The target is the polymerase beta nucleotidyltransferase domain-containing protein from Runella, possibly a single domain of it.

Target sequence: MVSSFAFFDEIKNYLRQQRVTKAALFGSFARGEQHEFSDIDLAIEKEGMTFFELLQMEEDLEKLTQRKIDIVEFSAIKPSIRPYIIKDLIRLV

Starting nanobody, numbered sequentially along the chain: DVQLQASGGGSVQAGGSLRLSCVASQNLDDGWYLGWYRQVPGSQRERVALIRGSNIAYAGSVEGRFTISRDNAKNSIYLQMNNLKPEDSAVYYCRARFLDAYWGQGTQVTVSS

Predicted complex (target, then binder):
């Protein structure tokens, strides 16, 4: 299901260019519940990433995919909900 | 689930000011990304302003003219829009997200020259 969207290869390439060390899909795309206009939810890990860099990545990826991109850092995920997110992750990087 | 109610739109002359308000159904902690977006027909929604904890970011086209703020006691997010231009005309939406994203209903802003 995820592999049927050509823009995921573009996302992978972009994230590697930005030196992201770990990235995964979660949310509706990870569960196969996405609709034509569903947001793409990404969890990422990158050493030293700033608030403004995260926002720039969202904007760049939105231009590439023509979809709203929501990025959260793995470290910002609260421990209480982390098991539910990890269960459904689809690794990209 | 978080419910958001946006208000404060209207018609104003260029150079005027408006203040948008967005009330959340519950208190949101400093980990949430709270923001305002706008959309003109035929285009994607664009991010106008975002706040998370003490961090604030603006789109370049509105920096220096718009101010995002929050009032935790009222579960509210605001967008003060000064020196409005016709190109600021759009439907404005508030948004709150952490893992899931929640949108308010749009409020129309129309700026006439």
């Amino acid at each position: 299901m995820v592999s049927s969207f050509a823009f995921f290869d573009e996302i992978k390439n972009y994230l590697r260019q930005q030196r992201v060390t770990k990235a995964a899909l979660f949310g509706s795309f990870a569960r196969g519940e996405q609709h034509e206009f569903s947001d793409i939810d990404l969890a990422i890990e990158k050493e030293g990433m700033t608030f403004f860099e995260l926002l720039q990545m969202e904007e760049d990826l939105e231009k590439l995919t023509q979809r709203k991109i929501d990025i959260v850092e793995f470290s910002a995920i609260k421990p209480s909900i982390r098991p539910y997110i990890i269960k459904d992750l689809i690794r990209l990087v | 689930d978080v419910q958001l109610q946006a208000s404060g739109g209207g018609s104003v002359q260029a150079g005027g000011s408006l203040r948008l308000s967005c009330v959340a159904s519950q208190n949101l902690d400093d980990g949430w990304y709270l923001g305002w977006y706008r959309q003109v027909p035929g285009s994607q929604r664009e991010r106008v302003a975002l706040i998370r904890g003490s961090n604030i970011a603006y789109a370049g086209s509105v920096e220096g003219r718009f101010t995002i703020s929050r009032d935790n006691a009222k579960n509210s997010i605001y967008l003060q829009m000064n020196n409005l231009k016709p190109e600021d005309s759009a439907v404005y939406y508030c948004r709150a997200r952490f893992l899931d994203a929640y949108w308010g209903q749009g409020t129309q802003v129309t700026v006439s020259s």

All structures here are computer models, and every effect on binding is predicted from them rather than measured.

The first variant is I56W, in the nanobody's CDR2. The starting design, our baseline, has no reliable placement on the target, so Ile56 has no known partners. With tryptophan, the model considers the nanobody less likely to bind. Its position is still uncertain, so no contact explains why.

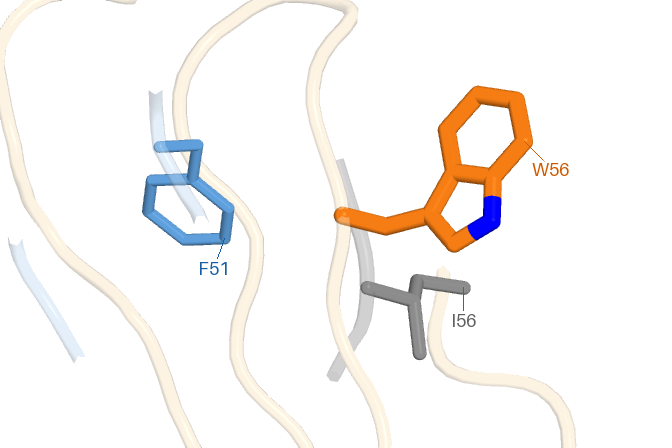
I56W near the target's Phe51, with the old side chain in gray, the new one in orange and target residues in blue. Throughout, dashed lines are the polar contacts of just the one model drawn; the text goes by what most predictions agree on, which may be fewer bonds.

A57Y/L99D puts a large ring into CDR2 and a negative charge into CDR3, replacing residues whose contacts are unknown. The modelled interaction gets weaker. Neither new side chain can be placed with confidence, and their effects cannot be separated.

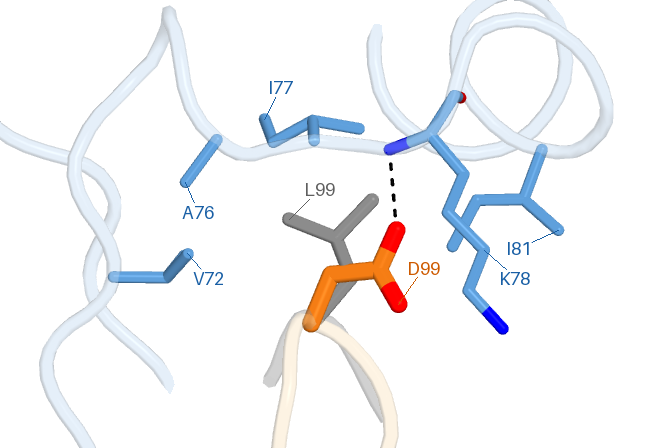
L99D with the target's Val72, Ala76, Ile77, Lys78 and Ile81, the old binder laid onto the new pose.

R97N/F98S/L99F rewrites three consecutive CDR3 residues, none with established partners, removing a positive charge and moving the aromatic ring along by one position. This variant is expected to be a weaker binder. It also lacks a settled orientation, leaving the cause open.

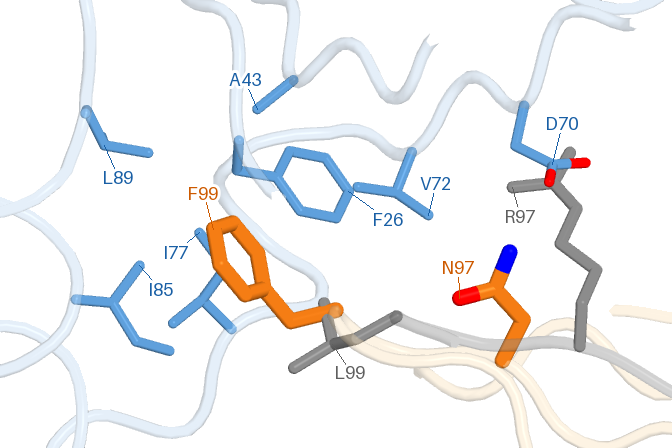
L99F and R97N among target residues including Phe26, Asp70, Val72 and Ile85.

N55I replaces a polar CDR2 residue, whose surroundings on the target are unknown, with a branched hydrophobic one. The modelled interface deteriorates, and there is no dependable geometry to account for it.

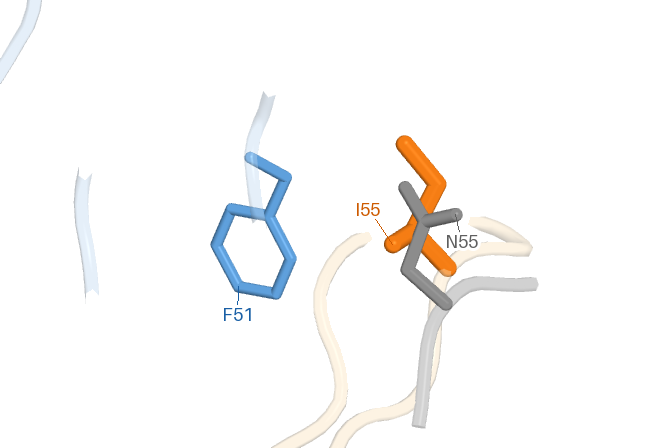
N55I beside the target's Phe51.

R97D reverses the charge of Arg97, as yet unplaced in CDR3. By the model, binding becomes less likely. The pose remains unresolved, but this change comes alone, so it suggests that arginine suits the position better than an acid does.

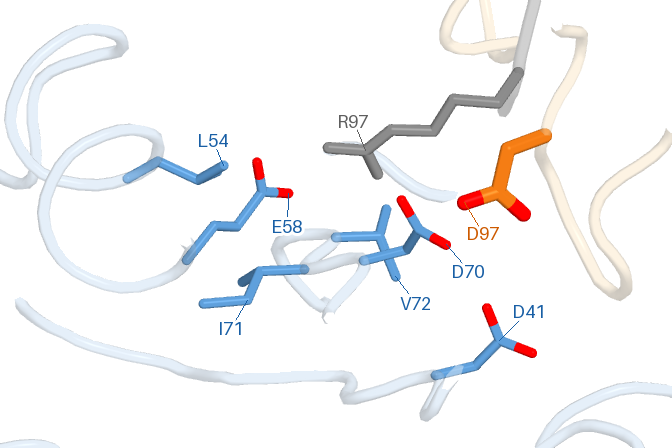
R97D with target residues including Asp41, Glu58 and Asp70.

N55L returns to Asn55, still without defined contacts, and substitutes leucine. The modelled interaction is about as strong as before, and the baseline stays. With no trustworthy pose, I cannot say why leucine is tolerated where isoleucine is not.

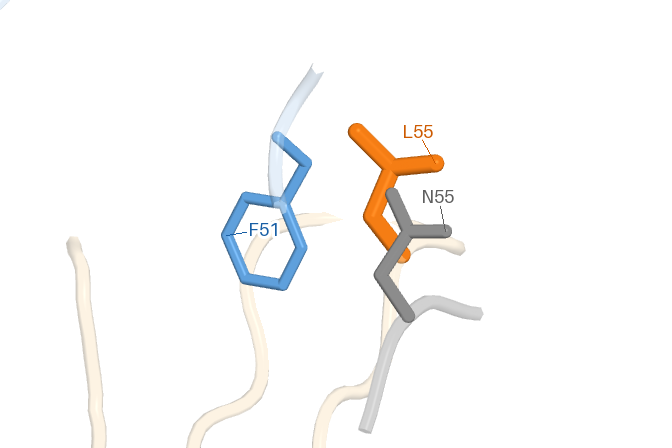
N55L next to the target's Phe51.

I56L/L99I swaps isomers at two positions with no assigned partners, altering branching while keeping size and hydrophobicity. A weaker binder is predicted. The nanobody still finds no definite site, so either change could be responsible.

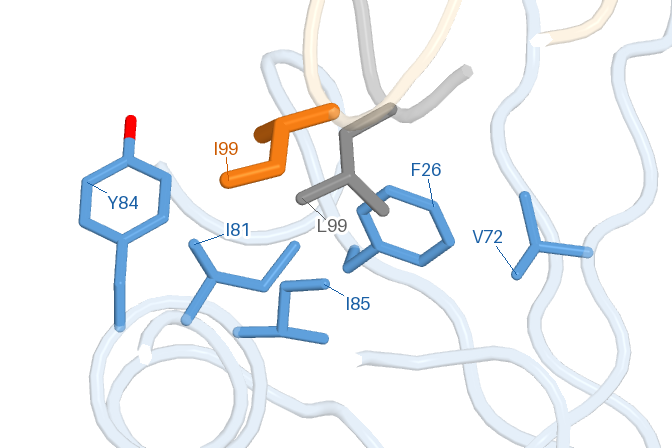
L99I with the target's Phe26, Val72, Ile81, Tyr84 and Ile85.

A57G removes the methyl group of Ala57, whose contacts are likewise undetermined. The modelled interaction weakens. Glycine offers less hydrophobic surface and a more flexible backbone, and either might matter, though the uncertain pose cannot confirm it.

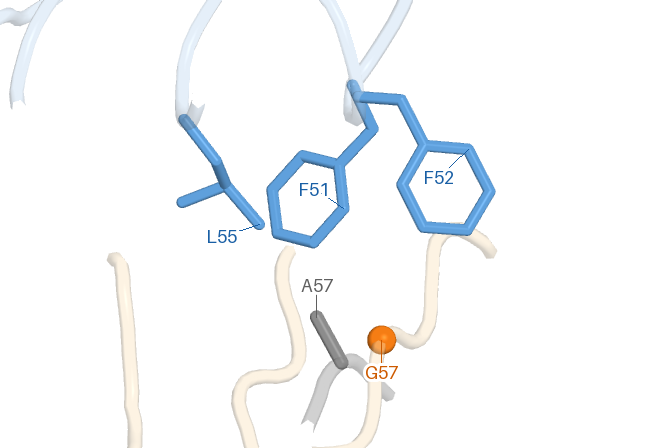
A57G near the target's Phe51, Phe52 and Leu55.

N55D/F98Y/A101S adds a negative charge to CDR2 and hydroxyl groups to CDR3, again at positions with no known partners. The model finds this variant more likely to bind, and it becomes the baseline.

Now there is a pose to read. The binder's Asp55 lies against Phe51, on a target helix. Its Tyr98 rests against the target's Lys78 and Ile81 and hydrogen-bonds to the backbone of Ala76 and Lys78, while its Ser101 makes no consistent contact. Tyrosine can both cover nonpolar surface and engage exposed backbone, so it is a plausible anchor, but the gain belongs to the three changes together.

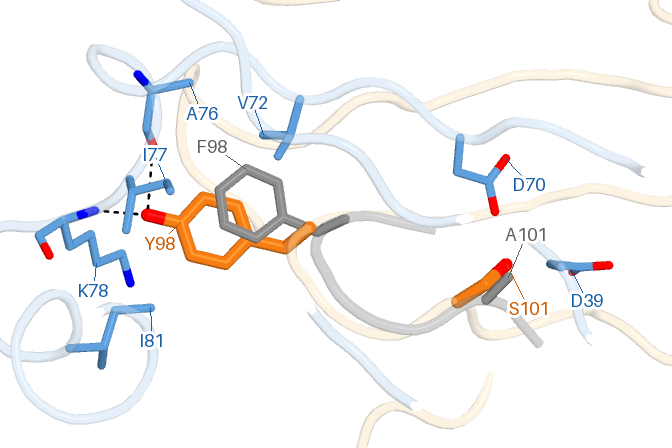
F98Y and A101S with target residues including Asp70, Ala76, Lys78 and Ile81.

Y33I shrinks a CDR1 residue that sits against Phe51 and Leu54 of the target helix. The modelled interface improves greatly, and the change is carried forward. Ile33 keeps the contact with Phe51 and gives up Leu54. In the binder's CDR3, Leu99 now reaches the target's Val72, while Tyr98 no longer leans on the Lys78 of the target. My reading is that the smaller side chain lets the nanobody seat itself differently, with a better overall fit even though this residue touches less.

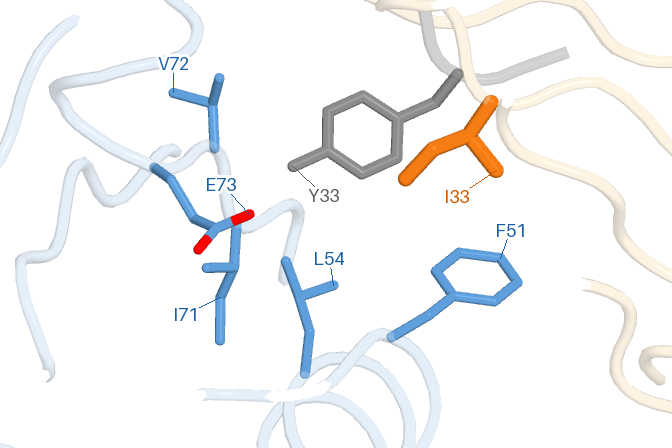
Y33I with the target's Phe51, Leu54, Ile71, Val72 and Glu73.

Next is I56Y/R97Q/L99F. In the baseline, Ile56 only grazes the target's Phe51 and Phe52. Arg97 forms salt bridges with the target's Glu58 and Asp70, lies along Asp70 and hydrogen-bonds to the backbone of Ile71. Leu99 sits in a hydrophobic patch made of the target's Phe26, Val72, Ile81 and Ile85.

The variant is much less likely to bind, by the model, and the defined pose is lost. Glutamine cannot supply the charge that pairs with those acids, which would fit the earlier R97D result. The added rings may also fit poorly.

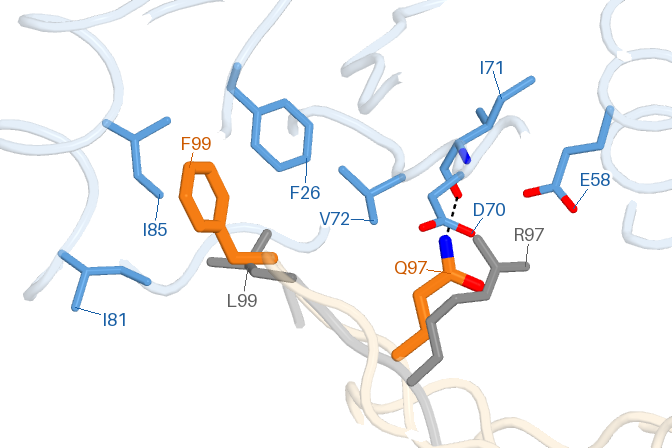
L99F and R97Q with target residues including Phe26, Glu58, Asp70 and Val72.

Y98F/S101L removes two hydroxyls from CDR3. Tyr98 contacts the target's Ala76 and Ile81 and hydrogen-bonds to the backbone of Ala76 and Lys78, while Ser101 just brushes the target's Asp70. The modelled interaction gets far weaker. Phe98 lies against the target's Ala76, Ile77 and Ile81 without the hydrogen bonds, and Leu101 presses against Asp70. Losing the polar anchor and putting a greasy side chain beside a carboxylate could both be costly.

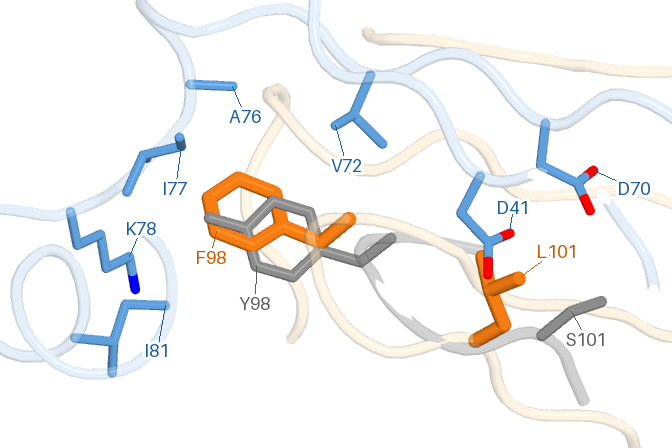
Y98F and S101L with target residues including Asp70, Ala76, Ile77, Lys78 and Ile81.

D55P/R95L/S101V replaces Asp55, which touches the target's Phe51, along with two CDR3 residues near the target's Asp70: Arg95, which forms a salt bridge to it, and Ser101, which skims it. The result is expected to be a weaker binder. Pro55 contacts both Phe51 and Phe52, and the binder's Tyr98 regains its packing with the target's Lys78. Val101 remains marginal, however, and Leu95 has no stable partner. The added packing apparently does not make up for the lost salt bridge, though proline may also strain CDR2.

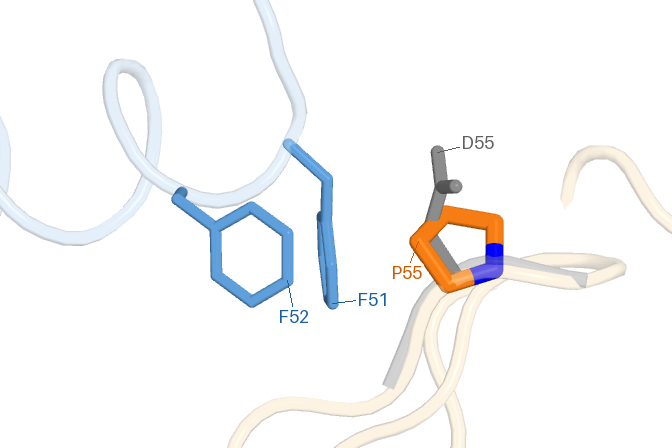
D55P against the target's Phe51 and Phe52.

R97T/L99I alters the arginine that bridges the target's Glu58 and Asp70 and the leucine that sits in its hydrophobic patch. The modelled interface deteriorates sharply. Thr97 makes only glancing contact with Asp70, without the salt bridges or the hydrogen bond to the target's Ile71. Ile99 keeps the target's Val72, Ile81 and Ile85 but misses Phe26. Threonine is short and neutral, and isoleucine branches closer to the backbone than leucine, so both probably fall short of their partners.

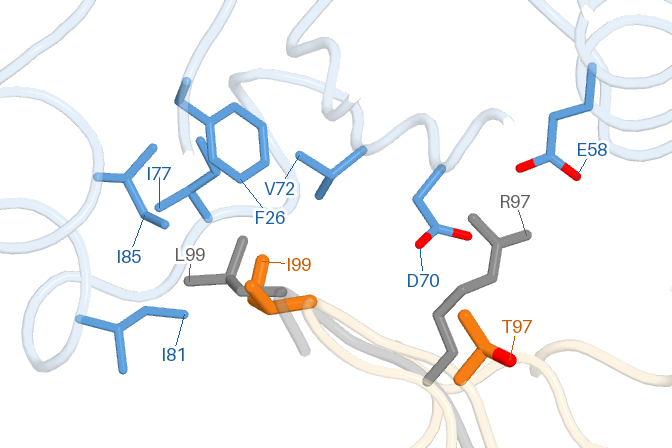
L99I and R97T with target residues including Phe26, Glu58, Asp70, Val72 and Ile85.

In D29N/D55E/R95P, the outgoing residues are Asp29 of CDR1, paired with the target's Lys78; Asp55, against its Phe51; and Arg95, paired with its Asp70. By the model, this nanobody is less likely to bind. The longer Glu55 keeps its contact with Phe51 and adds a hydrogen bond to that residue's backbone. But Asn29 scarcely reaches Lys78, Pro95 makes no lasting contact, and the binder's Tyr98 comes away from the target's Ile81. The lost charge pairs likely outweigh the new hydrogen bond.

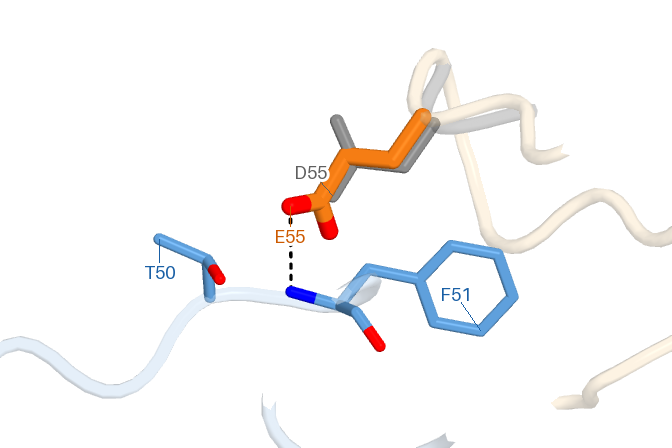
D55E with the target's Thr50 and Phe51.

I56V/A57D/L99Y involves both hydrophobic regions of the target. Ile56 is at the edge of its Phe51 and Phe52, Ala57 is tucked against both rings, and Leu99 occupies the patch around its Val72. A far weaker binder is expected. Val56 only brushes Phe52, and Asp57 leaves the rings for the target's Leu55. Tyr99 retains the target's Phe26, Ile81 and Ile85 but loses Val72. A carboxylate is probably a poor match for this nonpolar helix face, and a flat ring may not follow the patch as leucine does.

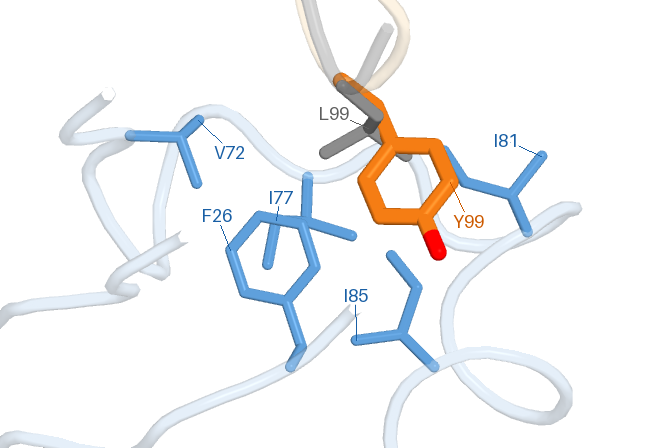
L99Y with the target's Phe26, Val72, Ile77, Ile81 and Ile85.

L50F/Y98F/L99I changes Leu50, a CDR2 residue against the target's Phe51 and Leu55, together with the hydrogen-bonding Tyr98 and the patch-filling Leu99. The modelled interaction becomes much weaker.

Phe50 keeps the same partners, but the binder's framework Arg47 loses its hydrogen bond to the backbone of the target's Leu55. Phe98 touches the target's Val72 and Ala76 and again makes no hydrogen bonds. Ile99 contacts the target's Val72, Ile77 and Ile85, losing Phe26 and Ile81. Each substitution looks conservative, yet together they seem to disturb both the packing and the hydrogen bonds that position it.

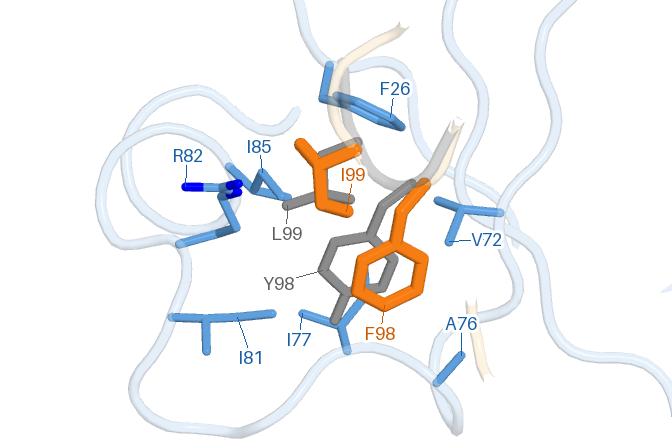
L99I and Y98F with target residues including Phe26, Val72, Ala76, Ile77 and Ile85.

I56E/A57L/R95D replaces Ile56 and Ala57, which respectively graze and sit against the target's Phe51 and Phe52, and reverses the charge of Arg95, the partner of its Asp70. The model rates binding as far less likely.

Glu56 hardly meets Phe51, Leu57 contacts the target's Phe52 and Leu55 but not Phe51, and Asp95 has no persistent contact. The binder's Arg47 and Tyr98 gain packing with the target's Leu55 and Lys78 respectively, while its Arg97 ends up near the like-charged Lys68 of the target. I suspect the broken salt bridge and unfavorable charges, perhaps with crowding at position 57.

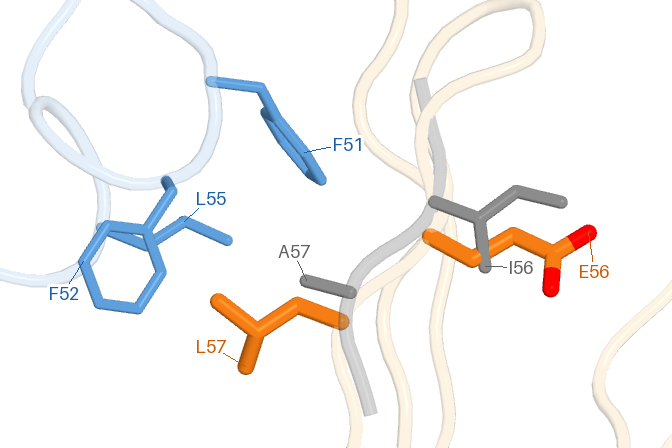
A57L and I56E with the target's Phe51, Phe52 and Leu55.

G31V/D100G adds a side chain in CDR1 and removes one in CDR3, at positions where neither old residue makes regular contact with the target. The modelled interface improves, and both changes are kept. Val31 lies against the target's Lys78, whose long aliphatic stem can suit a small hydrophobic neighbor. Gly100 makes no consistent contact, but the binder's Tyr98 now also reaches the target's Val72. Glycine may let CDR3 settle, or dropping an acid may help near an acidic surface; the two changes are not tested separately.

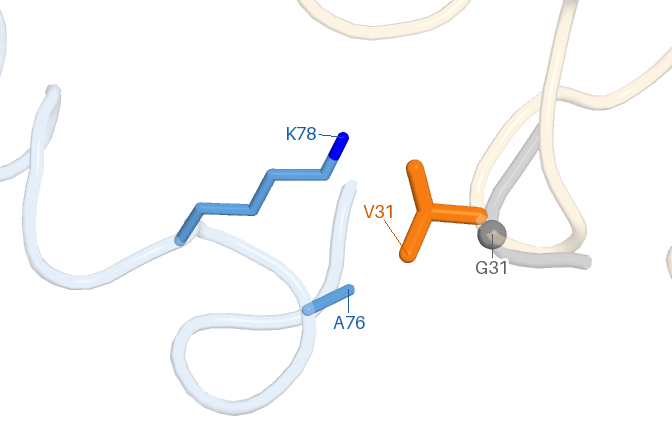
G31V with the target's Ala76 and Lys78.

That variant is the best of the run, carrying G31V/Y33I/N55D/F98Y/D100G/A101S. It has a confidently modelled interface and is expected to be a much stronger binder than the starting nanobody.

Final sequence: DVQLQASGGGSVQAGGSLRLSCVASQNLDDVWILGWYRQVPGSQRERVALIRGSDIAYAGSVEGRFTISRDNAKNSIYLQMNNLKPEDSAVYYCRARYLGSYWGQGTQVTVSS

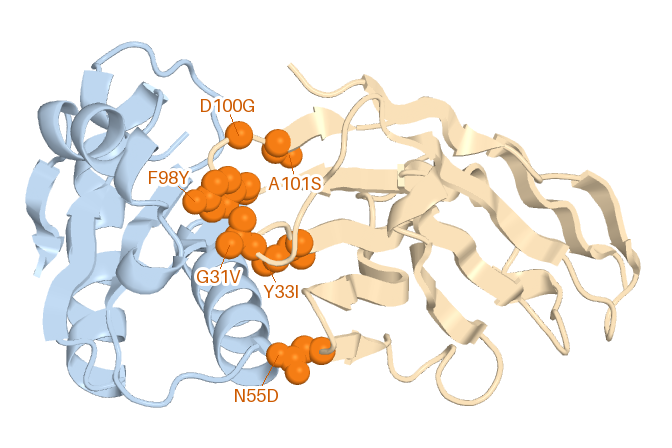
The final complex, with the target in pale blue, the binder in pale orange and side chains that differ from the start as orange spheres.

On this target, the predictions favor a binder that covers two hydrophobic regions and complements the charges around them. The helix face bearing Phe51, Phe52 and Leu55 takes modest nonpolar side chains, here the binder's Ile33, Leu50 and Ala57, with its Arg52 and Asp55 also against Phe51. Isoleucine in place of tyrosine at 33 is the clearest individual gain. The target's patch of Phe26, Val72, Ile81 and Ile85 is best served by leucine at binder position 99. Beside it, position 98 favors tyrosine, whose hydroxyl appears to secure the target backbone at Ala76 and Lys78.

The target's acids call for arginines: the binder's Arg97 pairs with Glu58 and Asp70, Arg95 with Asp70 despite the nearby Lys68, Arg47 with Glu58 and Glu59, and Arg52 with Glu73. The target's Lys78 is met by an acid at binder position 29 and a small hydrophobe at 31.

The predictions argue against neutralizing or reversing Arg95 or Arg97, removing the hydroxyl of Tyr98, replacing Leu99 even with isoleucine, and introducing bulk or charge at binder positions 56 and 57. Most of those warnings come from combined changes, so they are firmer for the overall pattern than for any one residue.